# Replacements in a minibinder against RaiA

The target was the bacterial ribosome-associated translation inhibitor RaiA.

Target sequence: MKTEIIFKQMDASDAAKQKVNQKCKKIERYGLTAMECHITLSNERHIQKAEVVVSAKNFRAHGIGNTSDLYASIDQAFQKVDKTIRRYHDRNVRNSRHEQARV

Starting binder: SKEEIVKELKEAFFELSEKMYELLNDDISDDDFQSMQYYADGYYYFYKGGGEVMDKVLENVEKAKKLASKNEEEFDKVIDLIKKYLQ

The two are predicted to dock like this:
Amino acid sequence: MKTEIIFKQMDASDAAKQKVNQKCKKIERYGLTAMECHITLSNERHIQKAEVVVSAKNFRAHGIGNTSDLYASIDQAFQKVDKTIRRYHDRNVRNSRHEQARV
Amino acid sequence: SKEEIVKELKEAFFELSEKMYELLNDDISDDDFQSMQYYADGYYYFYKGGGEVMDKVLENVEKAKKLASKNEEEFDKVIDLIKKYLQ
């Protein structure tokens, strides 16, 4: 999986990179085709923002974490992405059984 | 200025993103989930290409709005800013 991490308005942190990479490894286990993960970490007026974009074949997700703690923000962003991937999987199973709702 | 429009657009996207994730639950409709996919596609183009691909950003956000059951005001704010940029 291709992973890109950008730090904006904050110093790069090896600890933050390690946490992001661990999160990326977990979502990689979903096995989506041609997965890419793009992460932006930024600081604005003591708000730590984590922004995650996951791209895969026929799938995109965007998650944001916006708290006073960078690591909590990373967790929030990836939790949203993980929930989107799980809902995508559940939607595909449901559509196989019920002939998708889209006409 | 175009730089100021891009700054306002970033803020509008973050507001819309928060609203879209309020819909993400076990009961989310297929249309709302597909709306989230189009929204995420639009944001991906904006993230990668910025002003040079605003036409693609607009196309995807409009598709997302068409399917969305809620957040019309937040979608319109994003769309209006993109259209302003393209003028």

All structures and binding outcomes here were predicted by computer, and none was measured.

## Step 1: E18L/D30Q

With E18L/D30Q, predicted affinity was lower than for the starting binder. D30, in the binder's second helix, had formed a salt bridge with target R91, while E18, in the first, had no consistent partner. The variant could not be placed reliably. Neutral glutamine cannot make that bridge, which may have contributed.

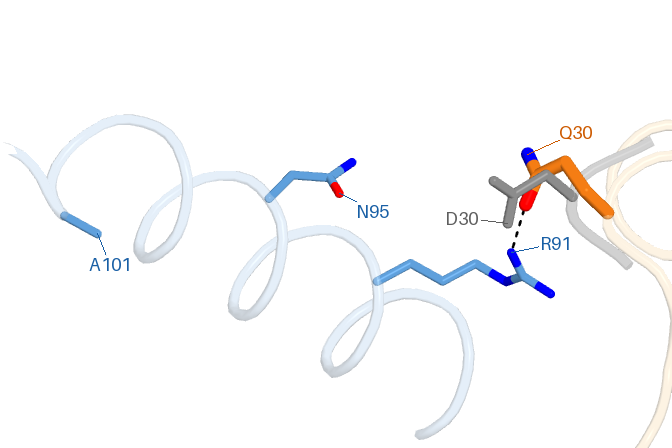
D30Q near target R91 and N95, with the old side chain in gray, the new one in orange and target residues in blue. Throughout, dashed lines are the polar contacts of just the one model drawn; the description keeps to bonds found in a majority of the models.

## Step 2: F14M/Y47Q

F14M/Y47Q left the modelled interaction essentially unchanged and was not kept. In the first helix, methionine rested against target I64 as phenylalanine had. In the second, Y47 had leaned on target H38, whereas glutamine only grazed target T40 and V53. New hydrogen bonds, from the binder's L24 backbone to target R87 and from its N25 to target K83, may have compensated.

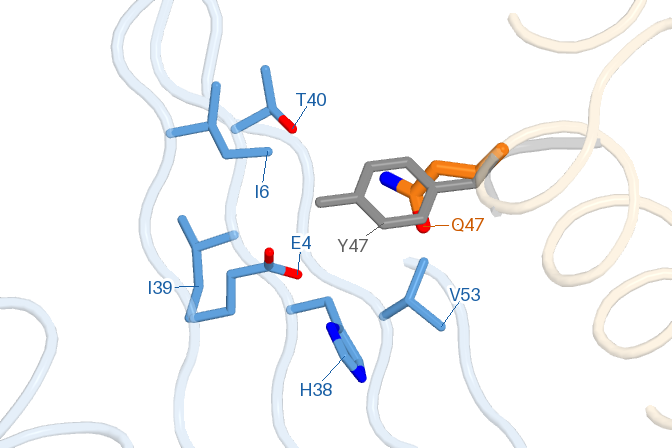
Y47Q beside target H38, T40 and V53.

## Step 3: Y21I/Y44R

The Y21I/Y44R variant ranked far lower. Y21, in the first helix, had lain against target K80, and Y44, in the second, against V53 and R60 on the target's strands. No dependable complex emerged. Both rings were gone, and arginine may have been repelled by target R60.

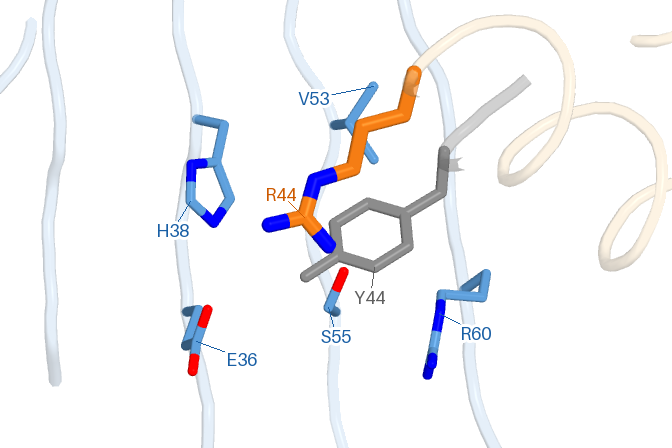
Y44R among target H38, V53 and R60.

## Step 4: F14Y/Y44F

F14Y/Y44F was predicted to boost binding and became the best design so far. Y14 kept the contact with target I64, reached target K49 and E51, and hydrogen-bonded to E51, as its added hydroxyl allowed. F44 still covered target V53 and R60 and also met H38. The L24 and N25 hydrogen bonds of step 2 reappeared. The new bond to E51 plausibly helped, although neither replacement was tried alone.

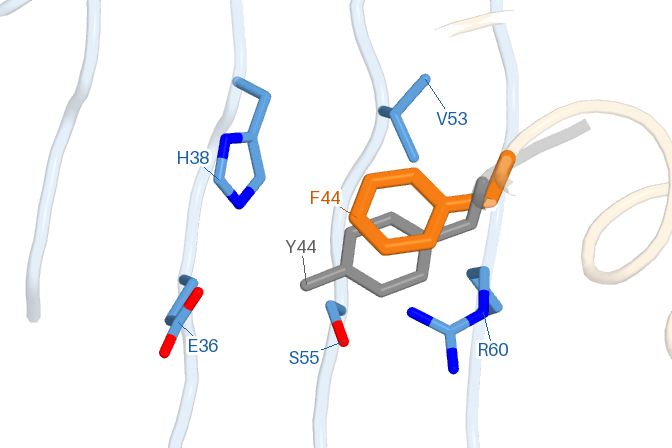
Y44F facing target H38, V53 and R60.

## Step 5: Y14K/L24E/F33G

Y14K/L24E/F33G ranked far below the best design so far. The binding arrangement became uncertain. Besides Y14's bond to target E51, the replacements removed two hydrophobic side chains from the target's helix: L24 had touched K83, T84 and R87, and F33 had touched T84, R87, Y88 and R91. Losing so much nonpolar surface was a likely cause.

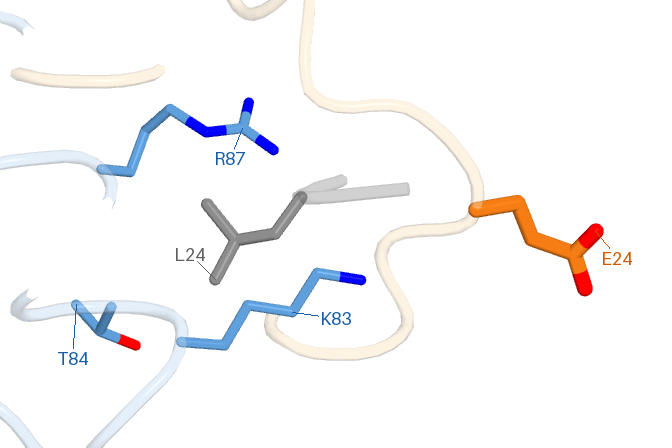
L24E near target K83, T84 and R87, with the variant laid onto the earlier design's pose.

## Step 6: L24T/Q37Y

Predicted affinity hardly moved with L24T/Q37Y, and the pair was set aside. T24, late in the first helix, retained target K83 and R87 but not T84. Y37, in the second helix, traded glutamine's hydrogen bond to the target R60 backbone for contact with target N58, F59 and R60. Binder E11 gained a salt bridge with target K49, while F33 and F44 made fewer contacts, so gains and losses may have cancelled.

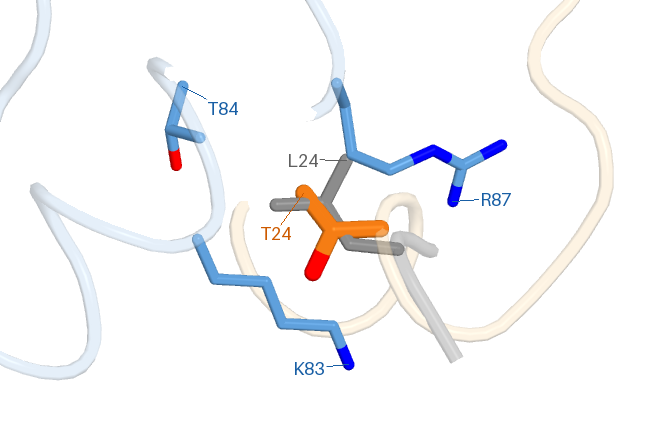
L24T alongside target K83, T84 and R87.

## Step 7: I28K/F33D

The modelled interaction got weaker with I28K/F33D. K28, in the loop between the binder's first two helices, still touched target R87 but lacked the earlier backbone bond to R91. D33 formed salt bridges with both arginines, yet gave up the ring's contact with target T84 and Y88. Charge pairing apparently could not make up for these losses.

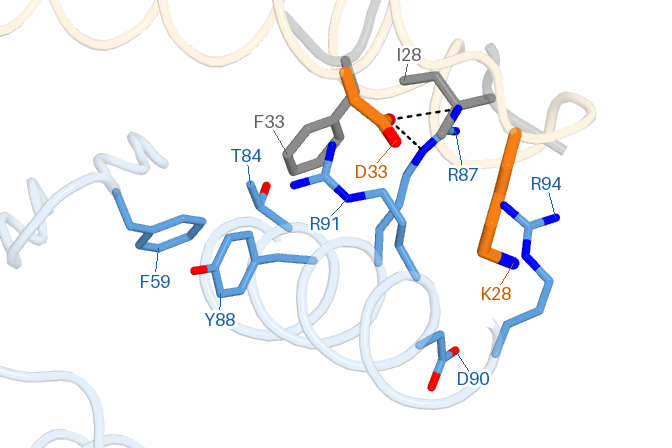
F33D and I28K near target R87, Y88 and R91.

## Step 8: E18D/D41F/Y47F

E18D/D41F/Y47F was predicted to diminish binding. D18 preserved the salt bridge that E18 now made with target K80. In the second helix, F41 replaced a salt bridge to target R60 with plain contact, and F47, lacking a hydroxyl, lost tyrosine's hydrogen bond to target T40. Binder Y39 also lost its bond to target H62. These polar losses offered a possible explanation.

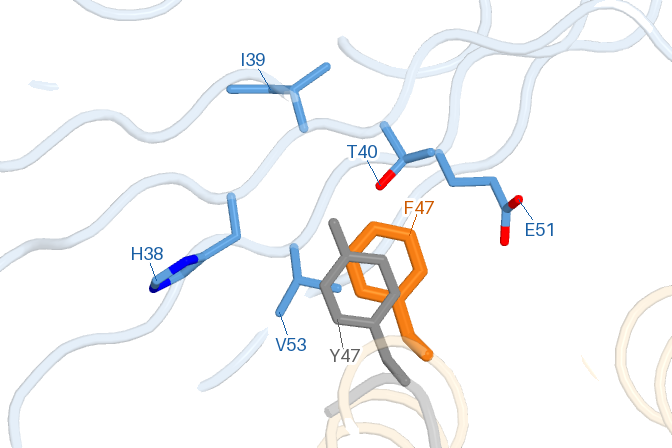
Y47F near target H38, T40 and E51.

## Step 9: L24Y/D30W/F44I

After L24Y/D30W/F44I, predicted affinity was much lower. No convincing complex was found, so the new contacts were unknown. Larger rings may have crowded the target's helix, where L24 had fitted and D30 had paired with target R91. Isoleucine also removed the flat face that F44 had presented to target H38, V53 and R60.

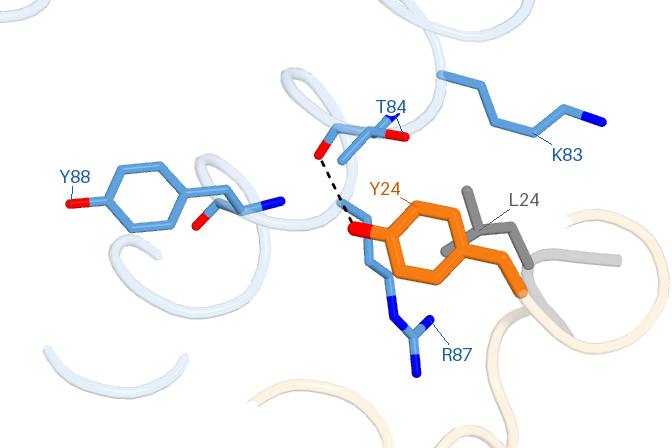
L24Y by target K83, T84 and R87.

## Step 10: L24K/D30L/F44W

L24K/D30L/F44W ranked lower. K24 had no lasting hold on the target, perhaps because target K83 and R87 share its charge. L30 touched target R91 but could not form a salt bridge, and binder E18 and N25 lost their polar links to target K80 and K83. W44 kept phenylalanine's partners and added target S55, so the visible losses lay mainly along the target's helix.

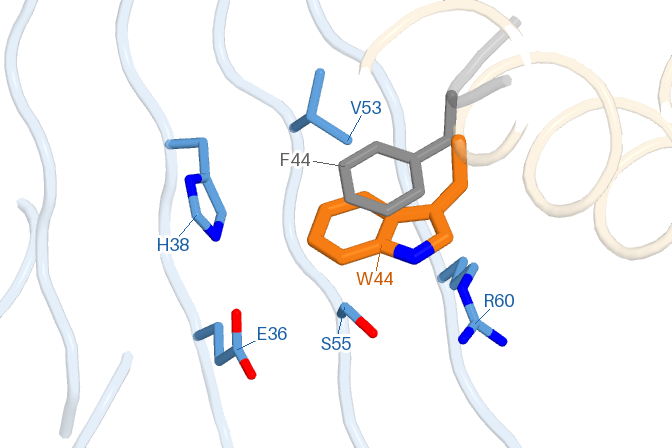
F44W over target H38, V53, S55 and R60.

## Step 11: S17K/F44L

With S17K/F44L, the modelled interaction got much weaker. S17, in the first helix, had only brushed target H62 and I64, while F44 had covered target H38, V53 and R60. The variant's placement was unreliable. Lysine may have been too long for its space, or leucine a poor substitute for the ring.

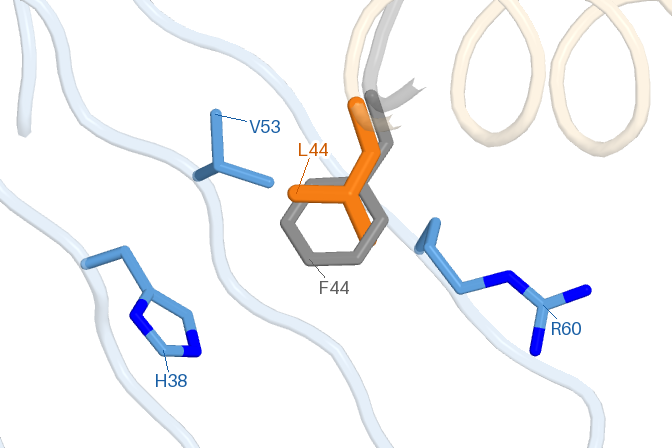
F44L next to target H38, V53 and R60.

## Step 12: S17R/E18D

S17R/E18D was predicted to diminish binding sharply. R17 pressed against target H62 and I64, but D18 lost the salt bridge to target K80, and binder L24 and N25 lost their hydrogen bonds to the target's helix. Aspartate had maintained that bridge in step 8, suggesting that the bulky arginine disturbed the seating of the first helix.

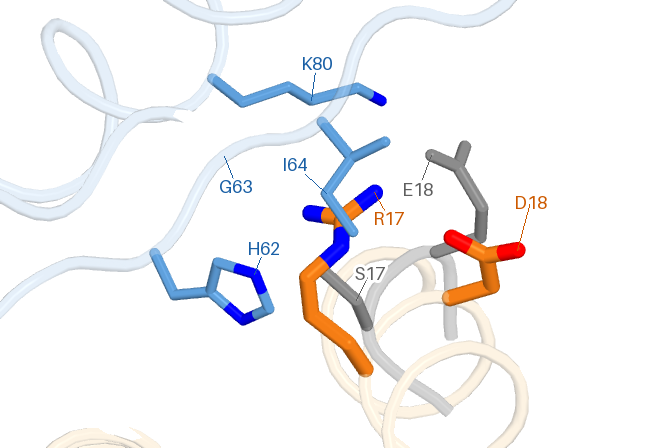
S17R and E18D near target H62, I64 and K80.

## Step 13: Y21H/A40L/D41N

Predicted affinity was higher with Y21H/A40L/D41N, which became the best design so far. H21 stayed against target K80, left K83 and hydrogen-bonded to the target H62 backbone. L40 extended alanine's contact with target R60 and A61 to H62, and N41 held R60 by a hydrogen bond instead of a salt bridge. A closer fit to this strand from both helices may have outweighed the hydrogen bonds lost at binder L24 and Y39.

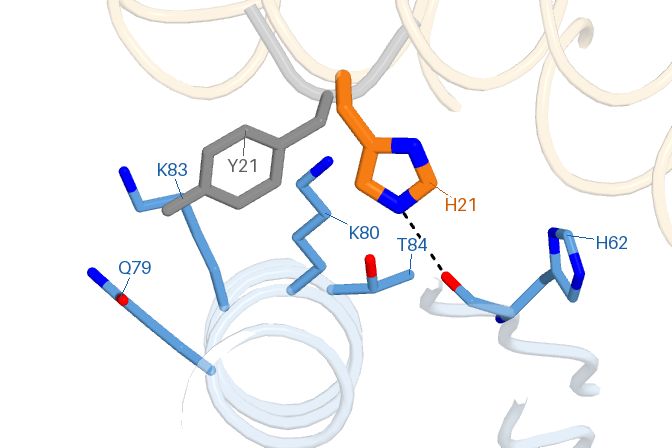
Y21H near target H62, K80 and K83.

## Step 14: S17T/K48M

The modelled interaction got stronger with S17T/K48M, and both replacements were carried forward. T17 retained the hydrogen bond that serine now made to target H62 and, with its extra methyl group, also nestled against H62 and I64. In the second helix, M48 settled on target H38, which lysine had only skimmed. The binder's L24 backbone bond to target R87 returned. Added nonpolar contact was a plausible reason, though neither replacement could be credited separately.

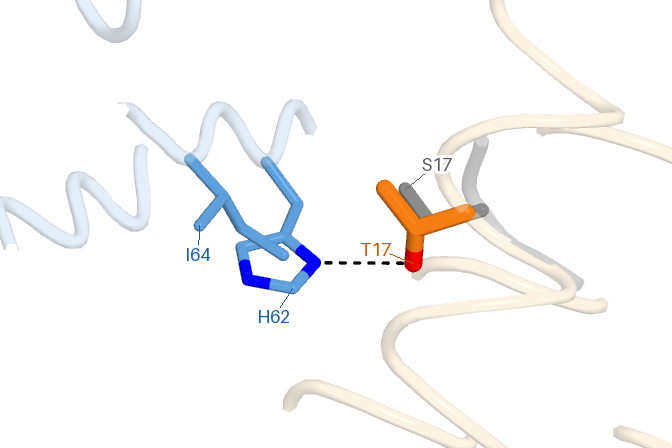
S17T beside target H62 and I64.

## Step 15: T17S/H21N

T17S/H21N ranked far lower. S17 kept the hydrogen bond to target H62 but lost threonine's snug contact. N21 bonded to the backbone of target H62 and I64, and through its own backbone to target K80. However, binder Y14 lost its bond to target E51, and L24 moved from target K83 to K80. The first helix seemed to have shifted, at a cost the new bonds did not repay.

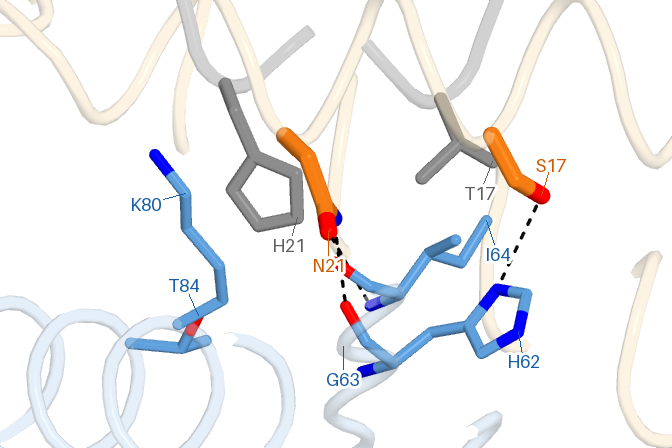
H21N and T17S near target H62, I64 and K80.

## Step 16: L40Y/Y47W

Predicted affinity was much lower for L40Y/Y47W. Y40 touched the same target residues as leucine. W47 kept target H38 and V53 but lost E51 and the hydrogen bond to T40. Binder Y14 also parted from target E51 and H62, suggesting that one or both larger rings disturbed the fit against the strands.

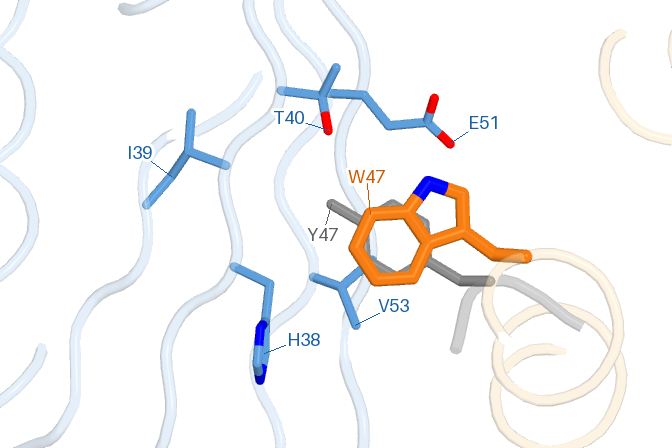
Y47W by target H38, T40, E51 and V53.

## Step 17: D26Y/I28L

D26Y/I28L weakened the modelled interaction. These loop positions changed little locally: Y26 kept the backbone bond to target R87, and L28 remained marginal. Farther away, binder Y14 lost contact with target H62 and T17 lost its hydrogen bond to it. The contacts did not reveal why.

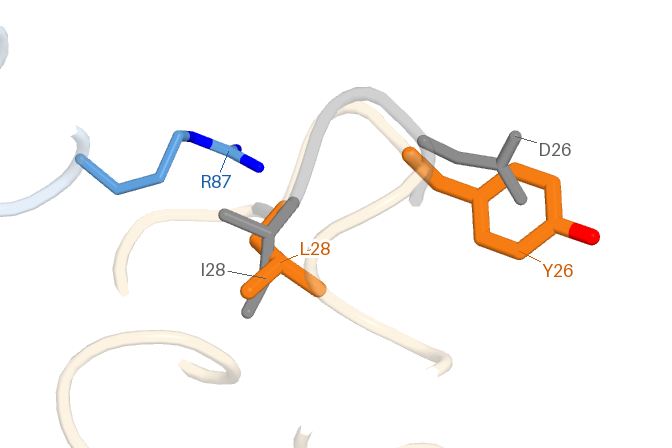
D26Y and I28L near target R87.

## Step 18: L24F/N25D

The L24F/N25D pair ranked lower. F24 met target K83, T84 and R87 as leucine had, but the backbone bonds from binder positions 24 and 26 to R87 disappeared. Despite its complementary charge, D25 only brushed target K83, to which asparagine had hydrogen-bonded. The end of the first helix may have sat less closely.

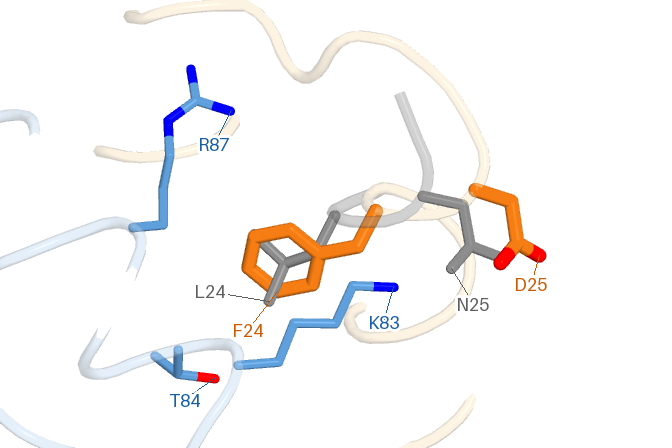
L24F and N25D against target K83, T84 and R87.

## Step 19: E18M/L24V

E18M/L24V was predicted to diminish binding greatly. M18 rested on target I64, which glutamate had only grazed. V24 reached just target K83, losing T84 and R87, and binder Y14 left target E51 and H62. Because similarly sized threonine had been tolerated in step 6, albeit in another background, side-chain size alone was an incomplete explanation.

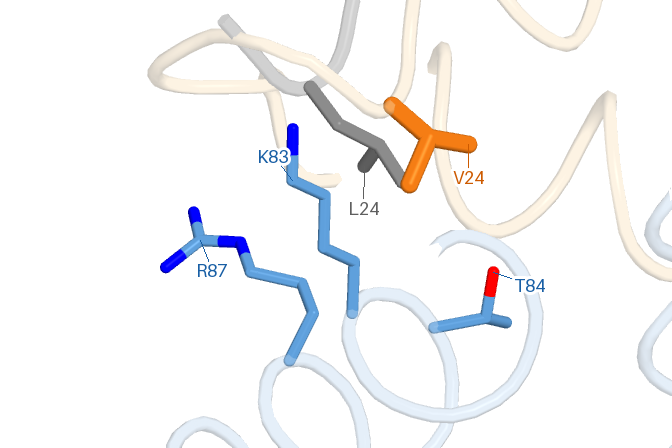
L24V near target K83, T84 and R87.

## The resulting design

The best design overall came from step 14 and carried F14Y/S17T/Y21H/A40L/D41N/Y44F/K48M. It ranked far higher than the starting binder, with a confidently predicted interface.

Final binder: SKEEIVKELKEAFYELTEKMHELLNDDISDDDFQSMQYYLNGYFYFYMGGGEVMDKVLENVEKAKKLASKNEEEFDKVIDLIKKYLQ

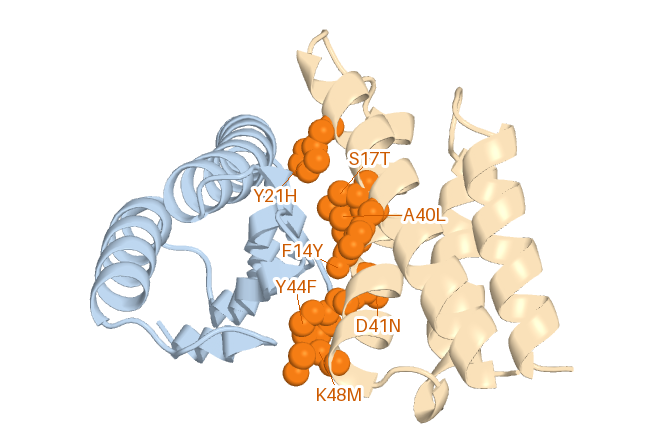
The whole final complex, with the target in pale blue, the binder in pale orange and side chains that differ from the start as orange spheres.

## What the predictions favored against RaiA

On the target's strands, the predictions favored close packing combined with hydrogen bonds. Binder Y14 and Y43 bonded to target E51, and Y47 to target T40. Around target R60 to I64, the preferred set was small, polar T17, a backbone-bonding H21, medium-sized hydrophobic L40, and polar Q37 and N41. An aromatic F44 covered target V53, S55 and R60, with nonpolar M48 on target H38.

Along the target's basic helix, the predictions favored hydrophobic L24 and F33 against the stretch from target K83 to R91. Polar links flanked them: binder N25 to target K83, the binder's loop backbone to R87, and acidic D30 to R91.

The predictions disfavored variants with long basic residues at binder position 17, charges or rings at 24, no ring at 33 or 44, a neutral residue at 30, or larger rings at 40 and 47 together. Since every step combined replacements, these preferences remained inferences. New contacts often coincided with lower predicted affinity when established ones elsewhere were lost.